# Fitting a nanobody to a bacterial P-II-like protein

The nanobody covered a patch of helices, loops and a little strand on the bacterial putative nitrogen regulatory protein P-II glnB-like protein 1. This surface mixed aliphatic side chains with polar and charged ones. All structures and outcomes were computed, and none was tested at the bench.

Target sequence: MKMIQAIVRPEKANDVVLSLEKTGILALTRMDVMGHGRQRGIHVGTIHYAEIAKVFFMIVVENHDMDRAVNAIRIAACTGNPGDGKIFVSSLLESRTIRESGKSVASQKITDHESTPLSGKGV

Starting nanobody: QVQLVESGGGLVQPGGSLRLSCVASGFTVSSYYVNWFRQAPGKEREFVAGVGRSADDTYYADSVKGRFTVSRDDAKNTVYLQMNSLKPEDTGVYYCKREDYDIDRNLWGQGTQVTVSS

A model of the two together, with the target as the first chain:
């Protein structure tokens, strides 16, 4: 599994969600954050703001979904201008559903996030 | 039991057509996003097409747009993939997947083989 963390413009956040859904990537969390980016803040008239509002996405995907997810975010969020944000991808060792506890989760652990639904091979 | 079962795969010539079926059991297919994936030999599984909760909410990978059509029959609790103008690069095992907002609860079918060759 991969963890995708994306920082995007607030006005692009809904486009990112829709872009991911159009590829069947539904599991995400988003947060409103304040960032110190490469822009070093913004100016509104004579006032300089050291932090800029951004939206942070946390998205866990299976390995075969990673490239599709990253591309969906990049395409939806890109304006070509400074401050478009950044996408971080890391390996995720484990994910556990809070409602499921103890060892019984392992016996029902869906092997489908493991790349072996080979039982569906048919032969 | 909660499961997905694919069928309709086979051997077909380039330019031919196949229709795959994904029959859902133990849940209502219209309550979920259901996606088709394929896996070619030696490659990773890739997204092909899908349908959202509304039967009109359909979406496709660029490589299959205009050739493949996904549809759903709620009375039969079944998702279909109509594959037209098949190419050798469409060869692989085709899987249907029920998407969940909890990635650990995603459900895969067993897969059906599609082979496109002369």
């Amino acid at each position: 599994m991969k963890m995708i963390q994306a920082i995007v413009r607030p006005e692009k956040a809904n486009d990112v969600v829709l872009s991911l859904e159009k590829t069947g990537i539904l599991a995400l969390t988003r947060m409103d954050v304040m960032g110190h980016g490469r822009q070093r803040g913004i100016h509104v008239g004579t006032i300089h703001y050291a932090e800029i509002a951004k939206v942070f996405f946390m998205i866990v995907v299976e390995n075969h979904d990673m490239d599709r997810a990253v591309n969906a975010i990049r395409i939806a969020a890109c304006t070509g201008n400074p401050g478009d944000g950044k996408i971080f991808v890391s390996s995720l060792l484990e994910s556990r559903t809070i409602r499921e506890s103890g060892k019984s989760v392992a016996s029902q652990k869906i092997t489908d996030h493991e790349s072996t639904p080979l039982s569906g091979k048919g032969v | 039991q909660v499961q997905l079962v694919e069928s309709g795969g086979g051997l077909v010539q380039p330019g031919g057509s196949l229709r795959l079926s994904c029959v859902a059991s133990g849940f209502t297919v219209s309550s979920y996003y259901v996606n088709w994936f394929r896996q070619a030999p030696g490659k990773e599984r890739e997204f092909v097409a899908g349908v959202g909760r509304s039967a009109d909410d359909t979406y496709y990978a660029d490589s299959v747009k205009g050739r493949f059509t996904v549809s759903r029959d709620d009375a039969k609790n079944t998702v279909y993939l109509q594959m037209n103008s098949l190419k050798p690069e469409d060869t692989g095992v085709y899987y249907c997947k029920r998407e969940d907002y909890d990635i650990d609860r995603n459900l895969w079918g067993q897969g059906t083989q599609v082979t496109v060759s002369s």

Numbering ran sequentially along each chain, without an antibody scheme. Each variant was made from the best design so far and compared with it.

## The CDR3 loop and its neighbors

The first variant, Y59→F with D104→E, was predicted to be harmful. In CDR2, Y59 had rested against target K22, T23 and G24, while D104 in CDR3 had hydrogen-bonded to target T97. The edits removed a hydroxyl and lengthened an acid, but the variant could not be placed reliably, so its contacts were unknown.

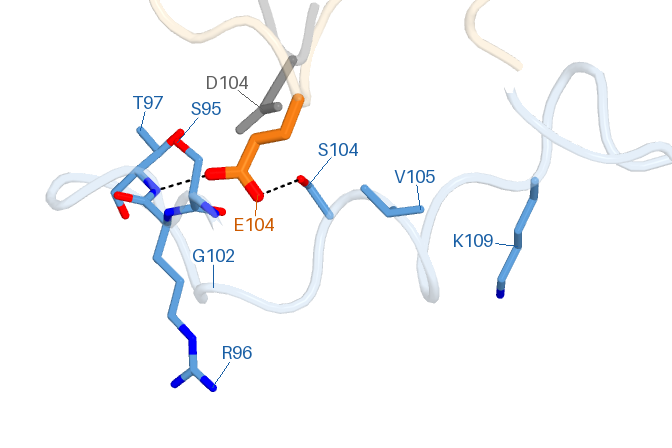
D104→E near target S95, R96 and T97, with the old side chain gray, the new one orange and target residues blue. Each close-up shows one of several predicted models, with close polar atoms joined by dashes; some don't hold up in repeat predictions, and the text doesn't count them.

Predicted binding was reduced by D100→Y and Y101→Q. Binder D100 had grazed target L26 and A27, and Y101 had packed against that leucine. Moving the aromatic ring one position may have sacrificed this hydrophobic contact, although no dependable pose emerged.

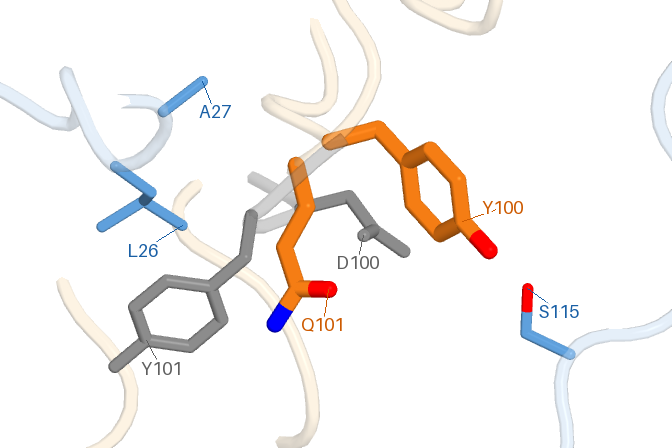
D100→Y and Y101→Q beside target L26, A27 and S115.

Pairing D102→S with R105→G reduced predicted binding. D102 had hydrogen-bonded to target T97, and R105 had formed a salt bridge with target E100 while lying near the like-charged target R99. The shorter replacements might not have reached these partners, but their placement was uncertain.

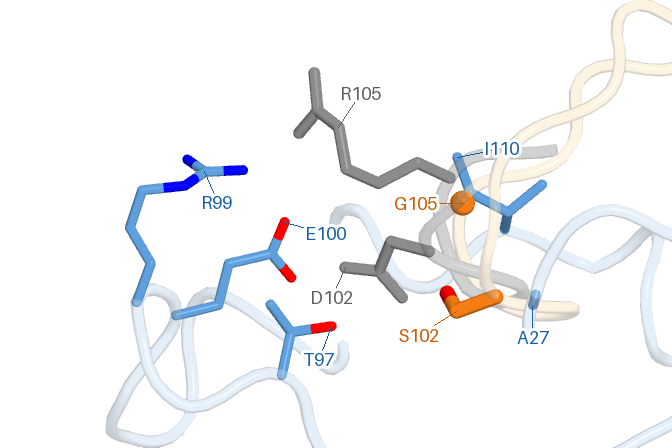
D102→S and R105→G, laid onto the earlier pose, near target T97, R99 and E100.

Together, Y33→W, E99→P and R105→Y improved predicted binding and were carried forward. The pose shifted, and CDR1 position 33 exchanged packing on target L26 for target E21. P99 retained the glutamate's contact with target G24 and added target L26, plausibly a good partner for its nonpolar ring. Y105 only brushed target T97 and R99, giving up both the salt bridge and the close pairing of positive charges. No single edit could be credited.

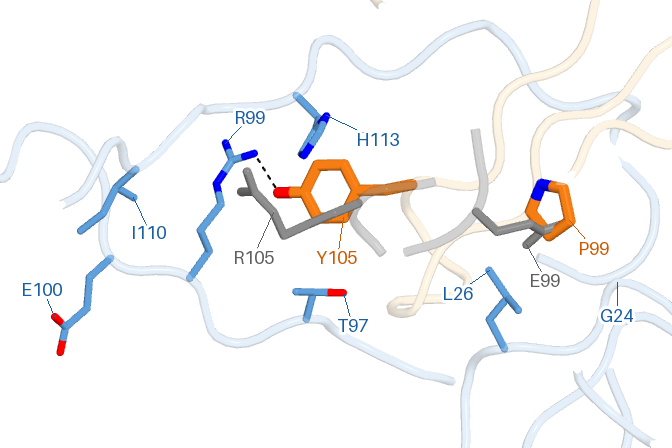
E99→P and R105→Y with target G24, L26, T97, R99 and E100.

## Polar and hydrophobic contacts along CDR3

Y105→K with N106→K was predicted to be very harmful. Y105 had made little contact, whereas N106 had hydrogen-bonded to target E62. Lysine can pair with glutamate, yet having that acid nearby did not yield a credible complex.

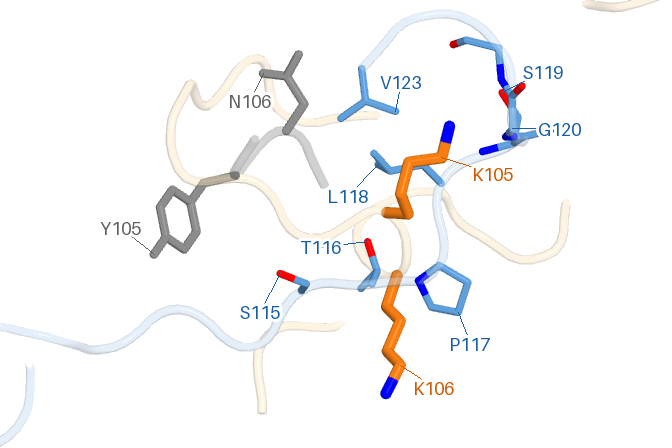
Y105→K and N106→K, laid onto the earlier pose, with target S115 through K121.

With K97→D and Y101→F, predicted binding fell sharply. K97 had formed salt bridges with target E62 and D65, and Y101 had leaned on target L26. The new arrangement was unresolved. Placing an acid beside two acids seemed a likelier cause than removing a hydroxyl, though the edits were not separated.

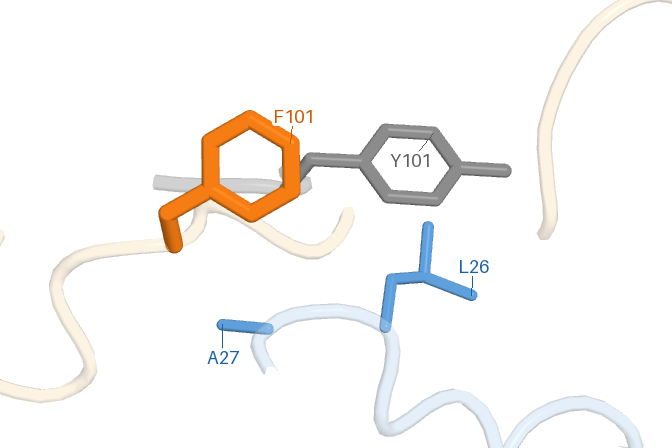
Y101→F, laid onto the earlier pose, beside target L26 and A27.

The variant carrying Y59→D and Y101→K had reduced predicted binding. Position 59 remained marginal, skimming target K22 before and K22 and T23 afterward. K101 only grazed target L26 and A27, suggesting that lysine replaced the ring's hydrophobic surface poorly. New packing between binder W33 and target G24 evidently did not compensate.

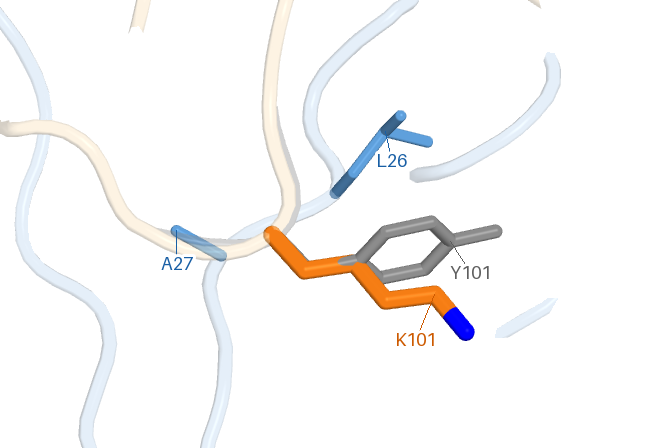
Y101→K beside target L26 and A27, with the old binder laid onto the new pose.

Combining D102→Q, I103→L and D104→S greatly reduced predicted binding. Both aspartates had hydrogen-bonded to target T97, and the isoleucine between them had packed against target V60, V61 and E62. Altering all three may have disrupted a closely fitted segment, but no trustworthy pose was available to confirm it.

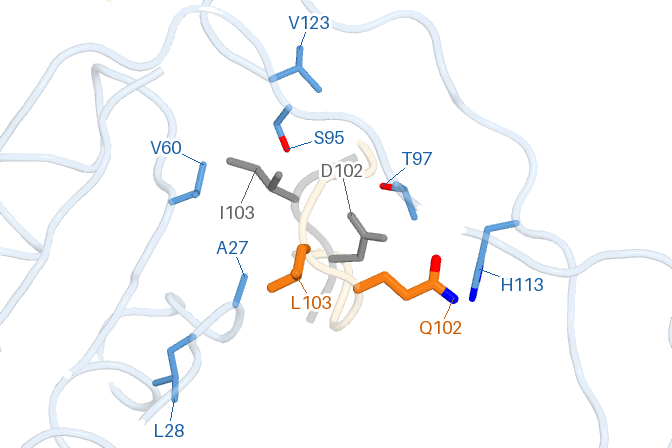
D102→Q and I103→L, laid onto the earlier pose, near target A27, V60 and T97.

R98→Q, D104→L and N106→T were predicted to be strongly harmful as a set. R98 had lacked a steady partner, while D104 and N106 had hydrogen-bonded to target T97 and E62, respectively. A leucine side chain cannot make such a bond, one possible reason that the variant found no convincing fit.

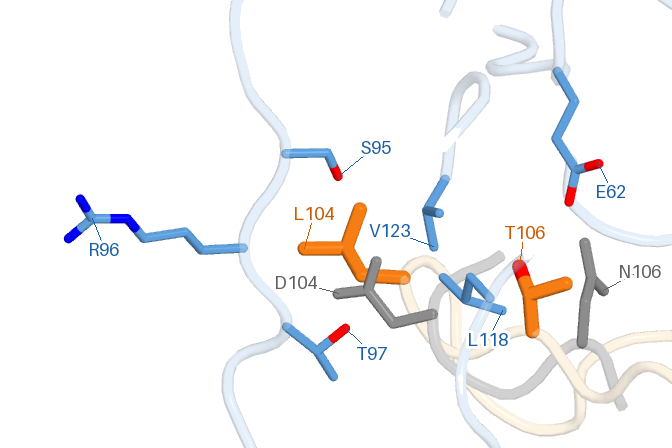
D104→L and N106→T, laid onto the earlier pose, near target E62 and T97.

A large reduction in predicted binding followed P99→R, I103→R and D104→Q. P99 had packed against target G24 and L26, I103 against target V60 through E62, and D104 had bonded to target T97. The new contacts could not be assigned, but bulky, charged arginines probably suited the two packing sites poorly.

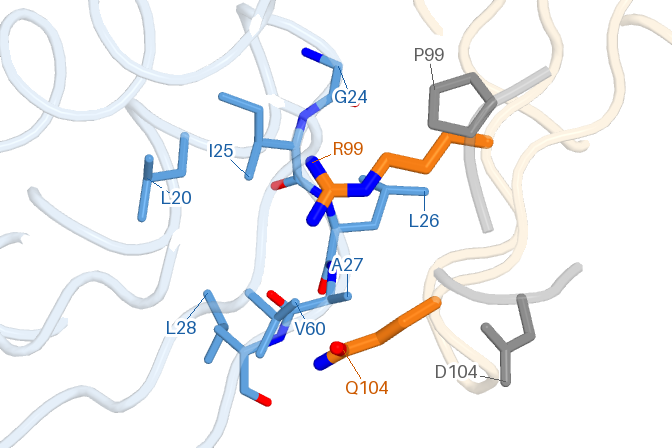
P99→R and D104→Q, laid onto the earlier pose, with target G24, L26 and V60.

For D100→E, I103→L and L107→P, predicted binding was much reduced. D100 had lightly touched target L26 and A27, and L107 had made no lasting contact. Leucine's different branching may have spoiled the packing of position 103 around target V60, or proline may have distorted the loop's base. The uncertain pose left both possibilities open.

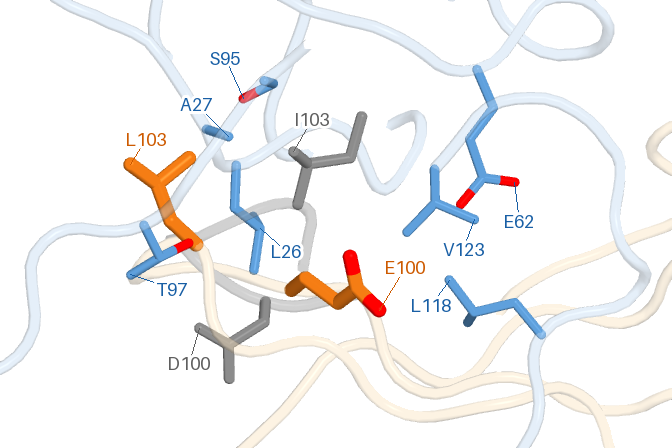
D100→E and I103→L, laid onto the earlier pose, near target L26, A27 and E62.

The pair Y105→S and L107→F was predicted to be highly harmful. Y105 had merely skimmed target T97 and R99, L107 had had no regular partner, and the variant could not be positioned with confidence. The contacts did not explain so large a loss.

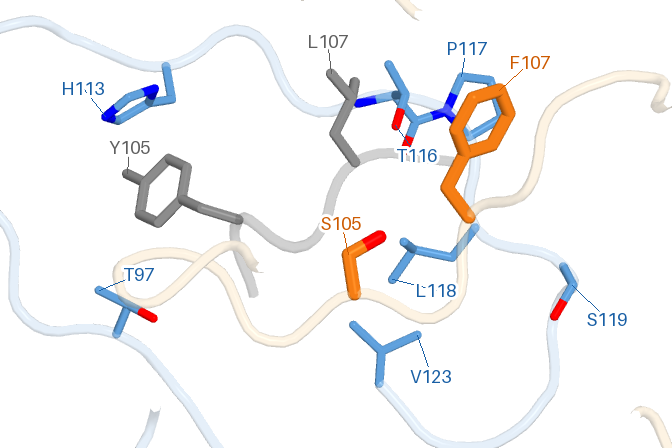
Y105→S and L107→F, laid onto the earlier pose, near target T97, H113 and T116.

## The CDRs around target K22 to A27

N35→G with D100→S greatly improved predicted binding, and both edits were kept. In CDR1, N35 had brushed target T23, G24 and R68, whereas G35 made no steady contact. S100, like the aspartate, only grazed target L26 and A27.

The larger changes lay elsewhere. As the pose shifted, binder W33 left target E21, packed against target T23 and G24, and hydrogen-bonded to the backbone of target K22. Binder K97 and N106 lost their bonds to target E62. Smaller side chains may have let the tryptophan settle more closely, although neither edit was tested alone.

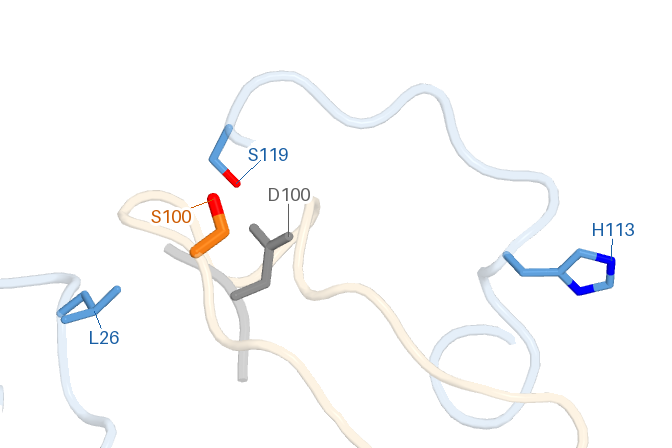
D100→S with target L26, H113 and S119.

G26→A and Y59→L were predicted to be helpful together and joined the best design so far. Binder position 26 had no steady contact before or after. Y59 had by now packed against target T23 and R68, and leucine kept both partners, suggesting that a ring was unnecessary. The pose shifted and binder N106 regained its hydrogen bond to target E62, so the benefit may have been indirect.

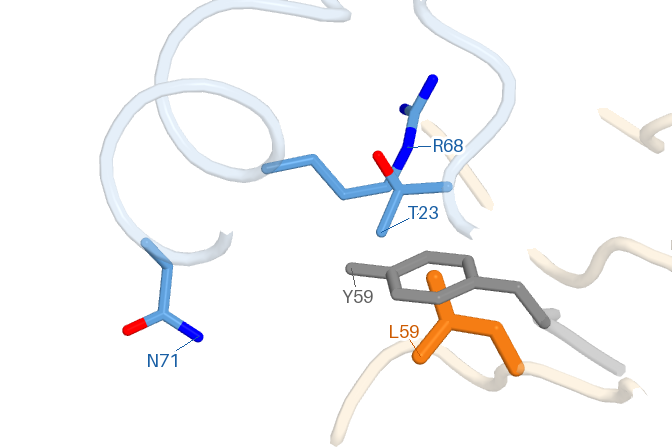
Y59→L beside target T23, R68 and N71.

Introducing P99→Y and Y101→F reduced predicted binding. Y99 kept proline's contact with target G24 and lost target L26, while gaining packing on target D65 and hydrogen bonds to target D65 and R68. F101 retained target L26 but lost tyrosine's contact with target T116. In the shifted pose, binder L59 also left target R68. The added hydrogen bonds apparently did not repay the lost packing.

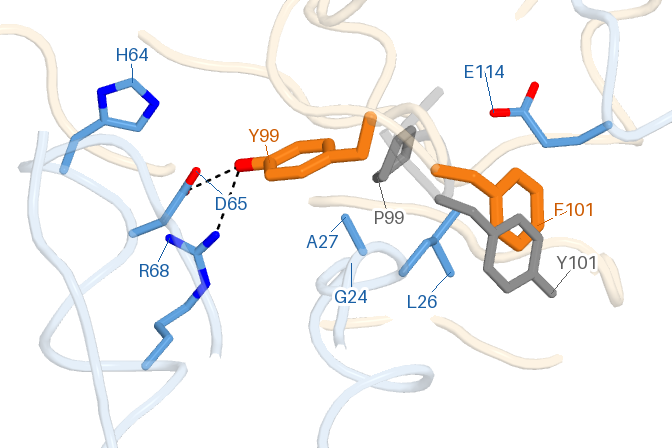
P99→Y and Y101→F with target G24, L26, D65 and R68.

## The assembled interface

The best design overall carried G26→A, Y33→W, N35→G, Y59→L, E99→P, D100→S and R105→Y. Its predicted binding was greatly improved over the start, and its interface was modelled with moderate confidence.

Final nanobody: QVQLVESGGGLVQPGGSLRLSCVASAFTVSSYWVGWFRQAPGKEREFVAGVGRSADDTLYADSVKGRFTVSRDDAKNTVYLQMNSLKPEDTGVYYCKRPSYDIDYNLWGQGTQVTVSS

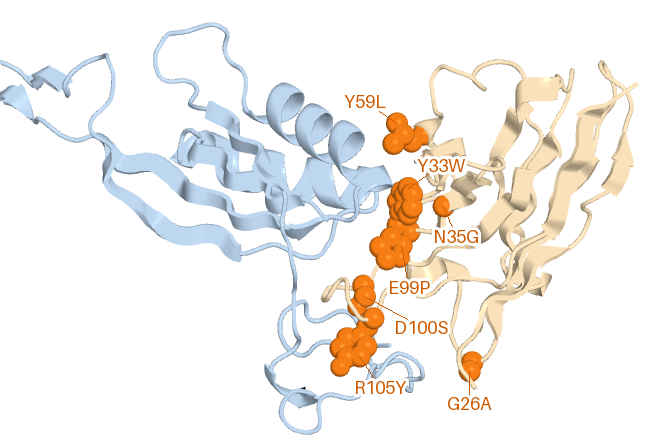
The final complex, with the target pale blue, the binder pale orange and side chains that differ from the start as orange spheres.

The predictions favored packing along target T23 to L26, supplied by binder W33, L59, P99 and Y101 and accompanied by small residues at 35 and 100. They also favored keeping binder I103 against target V60, a positive K97 beside target E62 and D65, aspartates at 102 and 104 for target T97, and N106 for target E62. In the final model, binder Y105 hydrogen-bonded to target E100, and binder R98 paired with target D112 and E114. The framework aromatics F37, F47 and W108, never edited, covered target H64 and R68.

Because edits always came in groups, these preferences remained inferences. On that evidence, the predictions favored avoiding an acid at binder position 97, positive charges at the packing positions 99, 101 and 103, and replacements for the aspartates facing target T97, while treating even conservative CDR3 edits with caution.